A tyrosine stands on a helix at one edge of this site, its ring offering both a greasy face and a hydrogen-bonding tip. Beside it runs a strip of leucine, valine and isoleucine, bordered by lysines and arginines. The target is a PUM-HD domain-containing protein from Sesamum, and the binder is a helical miniprotein of 81 residues.

The target sequence: MLVDECEGPQLDSLVGRILSRGKYFLSAAFAKKGAISIIKLIRKVKKSSPHAMAMTTVLSTRFMDIMTHPTTRDVILQCLILFPRQPNEVLYEKVILHFHDLAIDEVGCGSLIYCIALIGGDQRVRLLDQIADVSDFLLYDPYGNYVVQNLLGLNNESAAK

The starting binder: SKPLRSLKTLLELFLELFESIKDASPKDENPKFEKIIKELEEVLAEIKKVLDGNPSEEEEKKAYKKYKKKFKKIIKLADKI

Structure prediction before any mutation:
């Protein structure tokens, strides 16, 4: 990186400044045009681990509000798709913590199904074990049954070879 | 040639973002965001004028350095939020 008078870190520092003002960042995420702008920012910073981690950390503070919102959920979903595993670990911990509340929510059940498709490693094992532990309850819920059916479809594909 | 165009794209993204923050913020906070937005609009208008003039590679590099320096003012305004 060539640095003249305006150090390259200064361009990156505006992103960091916005993210350190998490209140304003989150307020923008719930605005229609704000969510679109934030998704563009995600694409710009996806290779920068410090910005990706800062962004997922901020988003995790309003995790349930975002993942149960019909349009703002796309902000977290794009992080999960575009960022490496490490920045996303904080979001997947929130999925594991809140999976039941997601599963029984009209919007959240779709968000959870998307997370199940993307989650890996030990976090996947932990999530699936916990869902299985409450699957009988979820089957009777109007939205939770979709989550269980999704998991049953995955298990049948694995069993079929 | 691509540094100036990359800077323009980045400033356009920040303009969109600060407009969204302003619209989502209480009105008594608007003046701080409006000041940042105005500075972004002015720099973007000047960059557009340069790019519309079919600049040489040297002219683009010179403009990039000039507008990178002006970006420091925007960062200082953002520090006050």
């Amino acid at each position: 990186m060539l640095v003249d008078e305006c150090e390259g870190p200064q361009l990156d520092s505006l992103v960091g400044r916005i993210l350190s003002r998490g209140k304003y960042f989150l307020s923008a995420a719930f605005a229609k045009k704000g969510a679109i702008s934030i998704i563009k920012l995600i694409r710009k910073v996806k290779k920068s681990s410090p910005h990706a981690m800062a962004m997922t950390t901020v988003l995790s503070t309003r995790f349930m509000d975002i993942m149960t919102h019909p349009t703002t959920r796309d902000v977290i979903l794009q992080c999960l798709i575009l960022f490496p595993r490490q920045p996303n670990e904080v979001l997947y911990e929130k999925v594991i913590l809140h999976f039941h509340d997601l599963a029984i929510d009209e919007v959240g059940c779709g968000s959870l199904i998307y997370c199940i498709a993307l989650i890996g490693g030990d976090q996947r094992v932990r999530l699936l074990d916990q869902i299985a532990d409450v699957s009988d309850f979820l089957l009777y819920d109007p939205y939770g049954n979709y989550v269980v059916q999704n998991l049953l479809g995955l298990n049948n594909e694995s069993a079929a070879k | 040639s691509k540094p100036l165009r990359s800077l323009k794209t980045l400033l356009e993204l920040f303009l969109e973002l600060f407009e969204s923050i302003k619209d989502a913020s209480p009105k008594d906070e608007n003046p701080k965001f409006e000041k940042i937005i105005k500075e972004l609009e002015e720099v973007l208008a000047e960059i557009k004028k340069v790019l519309d003039g079919n600049p040489s590679e040297e002219e683009e590099k010179k403009a990039y350095k000039k507008y990178k320096k002006k970006f420091k003012k925007i960062i200082k305004l953002a520090d006050k939020i």

Every structure here is a model, and every verdict on binding is a prediction computed from the modeled interface, not a measurement. Each mutant is built on the running best and compared with it. Changed residues always belong to the binder, and the residues they touch belong to the target.

The first mutant has phenylalanine in place of Ser20, which hydrogen-bonds from the first helix to the backbone of the target's Gly34. It is predicted to bind more loosely. The ring lies against Lys33, Gly34 and Ser37, but the hydrogen bond goes, and binder Phe33 and Ile81 leave the target's Tyr24. In this setting, the extra bulk may shift the binder.

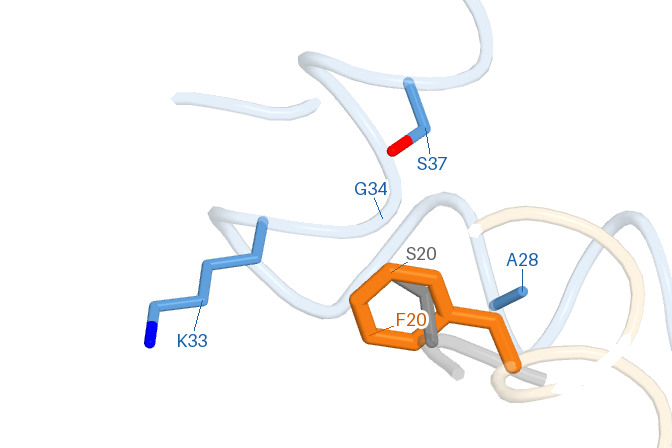
Phenylalanine in place of Ser20 near Lys33, Gly34 and Ser37, with the old side chain gray, the new one orange and target residues blue. Only one of the repeated predictions is pictured each time, with dashes for its possible hydrogen bonds; the text follows the consensus of the predictions, so the two can differ.

Next come leucine in place of Ala24 and alanine in place of Ile81, loop residues that rest on the target's Ser27 and Tyr24, respectively. The predicted binding outlook is strongly negative. The model cannot place this binder reliably, so crowding at 24 and lost packing at 81 are only guesses.

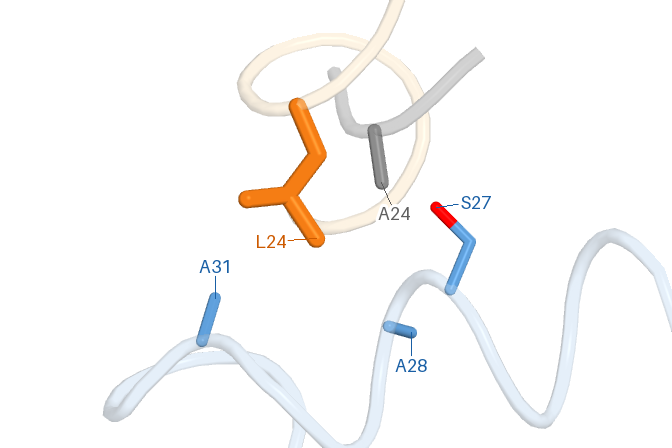
Leucine in place of Ala24, with target Ser27, Ala28 and Ala31.

Another mutant has tryptophan in place of both Phe14 and Tyr64, and aspartate in place of Ile81. Phe14 sits on the target's Leu14, Val15 and Ile18, Ile81 meets Tyr24, and Tyr64 has no regular partner. My read of the prediction is a large loss in affinity. Again no dependable complex emerges. Tryptophan may be too big for that patch, but it is not tested alone.

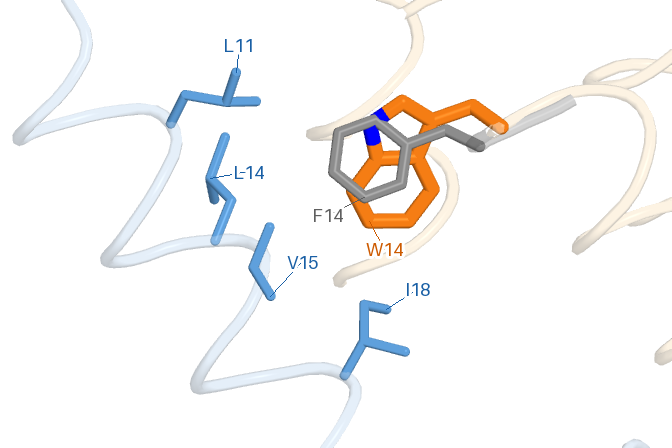
Tryptophan in place of Phe14, with target Leu11, Leu14, Val15 and Ile18.

Methionine in place of Ile21 changes a first-helix residue that leans on the target's Tyr24. This mutant is predicted to bind more tightly and becomes the running best. Methionine keeps Tyr24 and also reaches Ile18, probably because its flexible, unbranched chain extends farther along the hydrophobic strip.

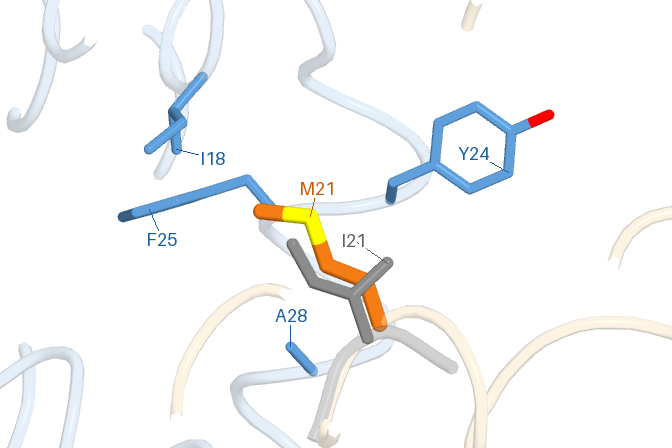
Methionine in place of Ile21, with target Ile18, Tyr24, Phe25 and Ala28.

Now take methionine in place of Leu7, which is off the interface, and tyrosine in place of Leu17, which touches the target's Ser37 and Ile38. The modeled outlook is much poorer. Tyrosine reaches Ile18, Phe25, Ala28 and Ile38, yet binder Phe14 loses Val15 and Met21 loses Ile18. The big ring plausibly displaces its neighbors.

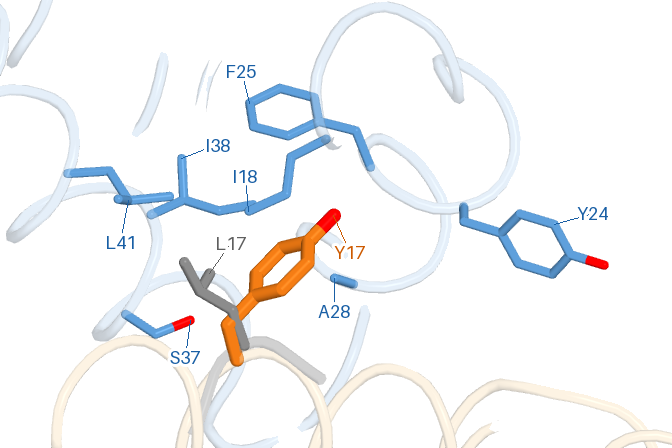
Tyrosine in place of Leu17, with target Ile18, Phe25, Ala28 and Ile38.

The next mutant has leucine in place of Phe14, arginine in place of Glu16 and lysine in place of Ile75. Phe14 covers the hydrophobic strip, Glu16 bonds to the target's Ser37 and Lys40, and Ile75 lies against Gln10, Leu14 and Arg17. I read the prediction as a loss in affinity. The new leucine retains only target Leu14, the arginine grazes Ser37, and the lysine moves to Ser13. Thinner packing and a lost salt bridge could both contribute.

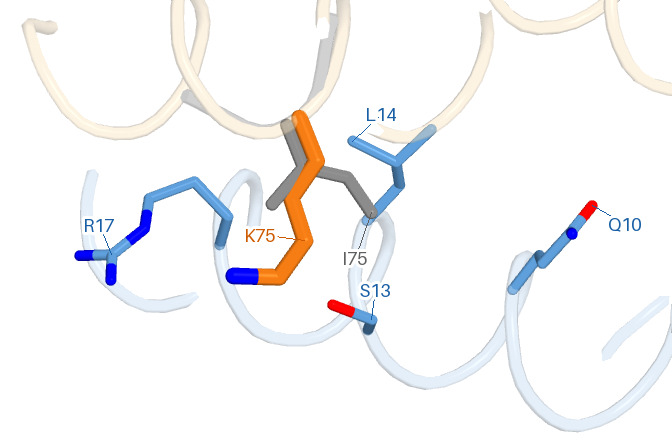
Lysine in place of Ile75, with target Gln10, Ser13, Leu14 and Arg17.

Arginine in place of Glu16 returns, with tyrosine in place of Ser20 and isoleucine in place of Glu29. The old residues make polar links to the target: Glu16 to Ser37 and Lys40, Ser20 to Gly34, and Glu29 to Lys23 and Tyr24. Binding is predicted to be far looser. Both new uncharged side chains find packing, but the salt bridges vanish and Arg16 sits near the target's Lys40, where like charges probably repel.

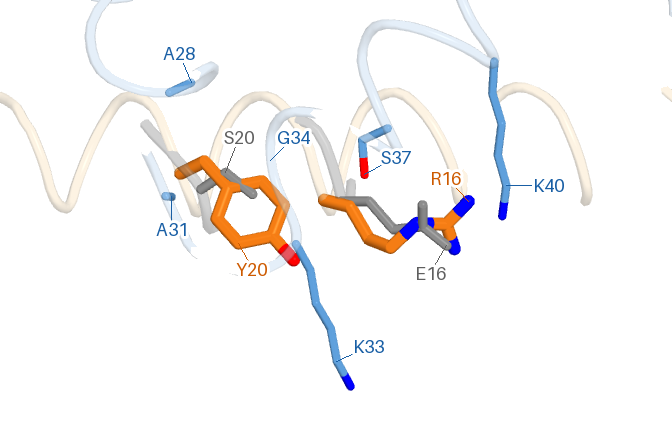
Tyrosine in place of Ser20 and arginine in place of Glu16, with target Ala28, Lys33, Gly34 and Lys40.

Alanine in place of Leu10, which touches the target's Glu7 and Leu11, is paired with arginine in place of Glu29, the partner of Lys23 and Tyr24. The computed outlook is negative. Alanine keeps only Leu11, and arginine finds no lasting partner, perhaps because that edge of the target is already positive.

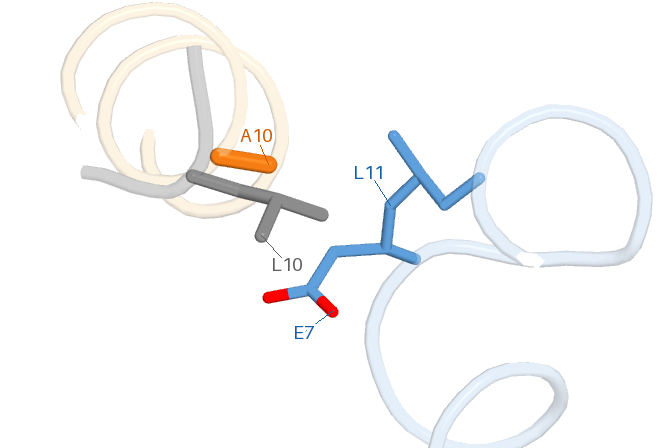
Alanine in place of Leu10, with target Glu7 and Leu11.

Leucine in place of Lys80 alters a third-helix residue that only brushes the target's Arg21. The model suggests no real difference in affinity, so Lys80 stays. Leucine is just as peripheral, which likely explains the indifference.

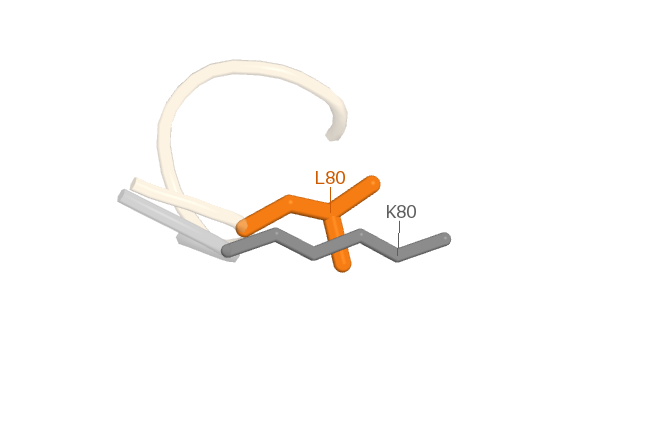
Leucine in place of Lys80, with no target residue close enough to draw.

Then come valine in place of Glu16 and glutamine in place of Asp79. These acids form salt bridges with the target's Lys40 and Arg17, respectively. The mutant is predicted to bind more tightly, and both changes join the running best. Valine nestles against Lys33 and Ser37, while glutamine makes a backbone hydrogen bond to Arg17. Exposed salt bridges compete with water and may be worth little here, though neither change can take sole credit.

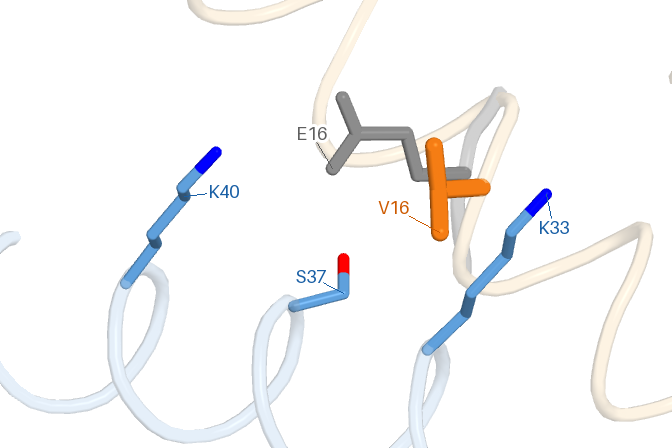
Valine in place of Glu16, with target Lys33, Ser37 and Lys40.

The following mutant has arginine in place of Pro3, asparagine in place of Ser6 and valine in place of Ile81. Of these, only Ile81 engages the target, touching Tyr24 and bonding through the backbone to Arg21. The predicted outlook is sharply negative. Valine keeps the bond but falls short of Tyr24, making it the likeliest suspect, since the other new residues stay clear of the target.

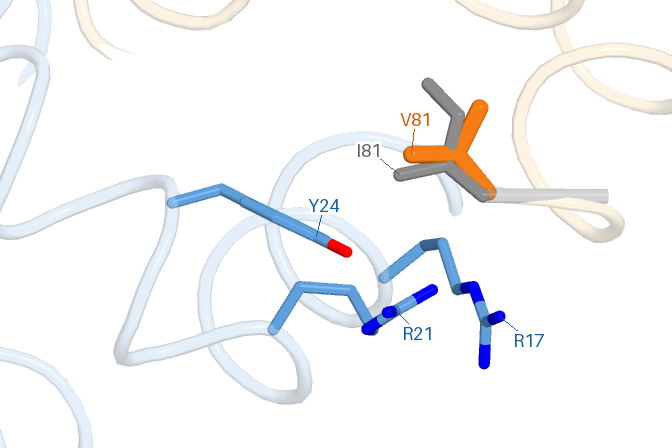
Valine in place of Ile81, with target Arg17, Arg21 and Tyr24.

Arginine in place of Pro3 is next combined with alanine in place of Lys62, neither of which holds on to the target. My read of the model is essentially unchanged affinity, and neither is kept. Arginine skims the target's Cys6 and alanine stays away, so both seem too remote to matter.

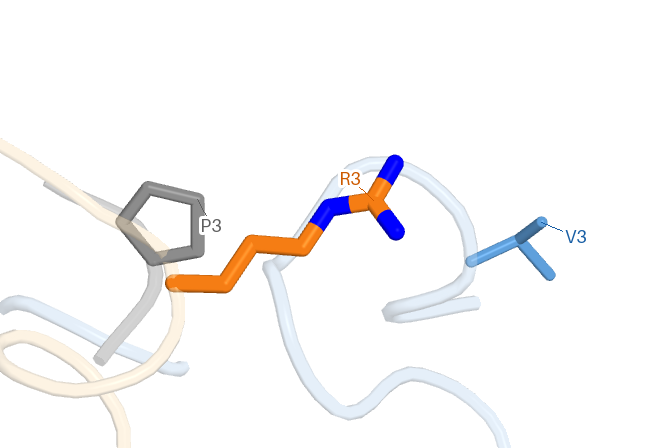
Arginine in place of Pro3, with target Val3.

Now consider asparagine in place of Ser6, isoleucine in place of Leu13 and phenylalanine in place of Ser20. Ser6 is unengaged, Leu13 meets the target's Ser37, Lys40 and Leu41, and Ser20 meets Ala28 and Gly34. Predicted binding is tighter, and all three enter the running best. Asparagine brushes Lys44 and isoleucine keeps the same partners. Phenylalanine covers Ala28, Ala31 and Gly34, with a backbone hydrogen bond to Ser27. These small residues leave room for a ring, but the same change lost earlier, so either its new neighbors help it fit or the other changes supply the gain.

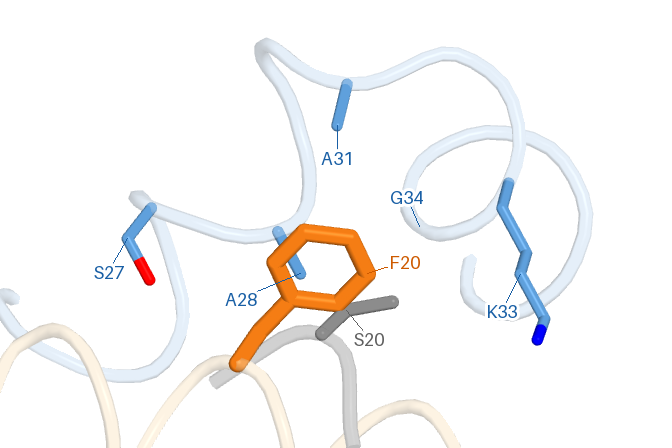
Phenylalanine in place of Ser20, with target Ser27, Ala28, Ala31 and Gly34.

Histidine in place of Phe14 changes the ring that now spans the target's Leu11, Leu14, Val15, Ile18 and Leu41. The computed outlook is very poor. No trustworthy bound arrangement appears, and this time a single change is responsible. A smaller, polar ring probably cannot pay for burial among these hydrocarbons.

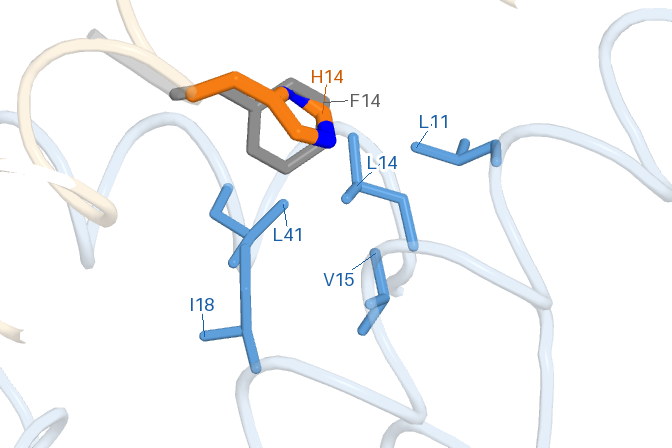
Histidine in place of Phe14, laid onto the earlier design's pose, with target Leu11, Leu14, Val15, Ile18 and Leu41.

Arginine in place of Pro3 is also tried alone, with the proline still lacking a stable partner. I read the prediction as no real change in affinity, and proline stays. Arginine touches the target's Glu5, apparently too peripheral a contact to help.

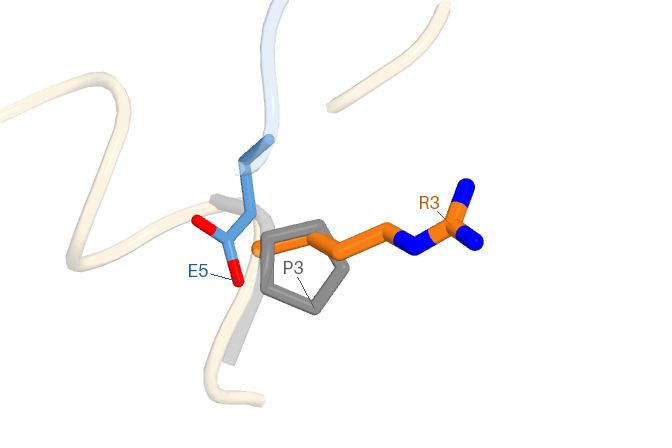
Arginine in place of Pro3, with target Glu5.

Another mutant has methionine in place of Leu10, histidine in place of Phe18 and tyrosine in place of Lys68. Leu10 rests on the target's Leu11, Phe18 on Leu14 and Ile18, and Lys68 on Cys6. It is predicted to bind much more loosely. Methionine swings to Lys44, histidine keeps only Ile18, and tyrosine disengages. Poorer cover of the hydrophobic strip is a plausible cause.

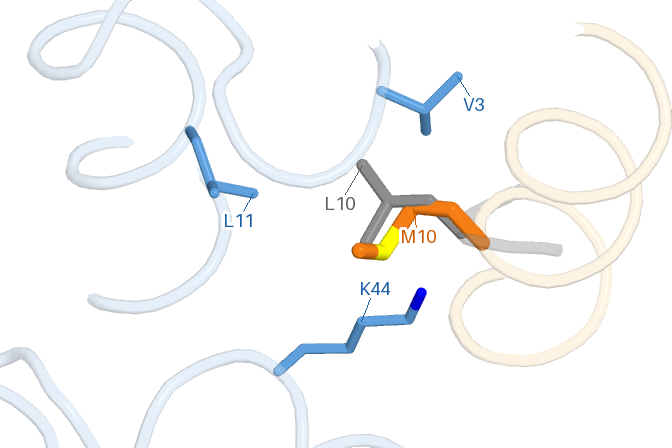
Methionine in place of Leu10, with target Val3, Leu11 and Lys44.

Tyrosine in place of both Lys61 and Lys68 comes with aspartate in place of Ile81. Lys61 is off the interface, Lys68 touches the target's Cys6, and Ile81 makes backbone hydrogen bonds to Arg17 and Arg21. The modeled outlook is strongly negative. Tyr61 stays unengaged and Tyr68 bonds to Glu5 and Gln10, but Asp81 only grazes Arg17. Losing that terminal hold may outweigh the new contacts.

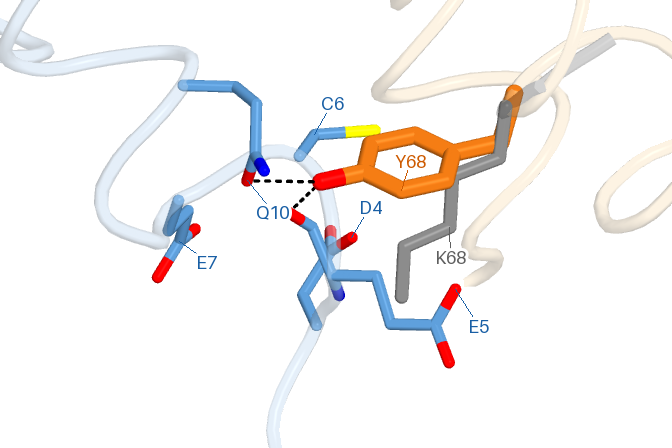
Tyrosine in place of Lys68, with target Glu5, Cys6 and Gln10.

The best design overall carries Asn6, Ile13, Val16, Phe20, Met21 and Gln79. Its interface is modeled with confidence, and it is predicted to bind far better than the start.

The final binder: SKPLRNLKTLLEIFLVLFEFMKDASPKDENPKFEKIIKELEEVLAEIKKVLDGNPSEEEEKKAYKKYKKKFKKIIKLAQKI

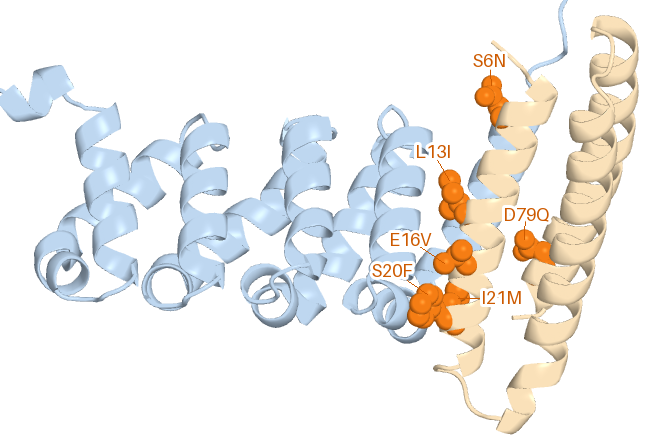
The final complex, with the target pale blue, the binder pale orange and side chains that differ from the start as orange spheres.

The predictions favor a hydrophobic first helix laid along the target's Leu11, Leu14, Val15, Ile18 and Leu41. On the binder, that means phenylalanine at 14 and 18, leucine at 10 and 17, and a flexible methionine at 21 reaching target Ile18 and Tyr24, with Phe71 and Ile75 supporting from the third helix. Toward the target's Gly34 and Ser37, they favor binder Ile13, Val16 and Phe20 in combination, while binder positions 3, 62 and 80 look tolerant.

The clearest thing to avoid is a polar ring at binder position 14. With less certainty, because the changes come in groups, the predictions also disfavor histidine at 18, tyrosine at 17, arginine at 16 or 29 beside the target's lysines, and replacing Ile81. Close, well-fitted packing appears to matter more here than keeping every salt bridge.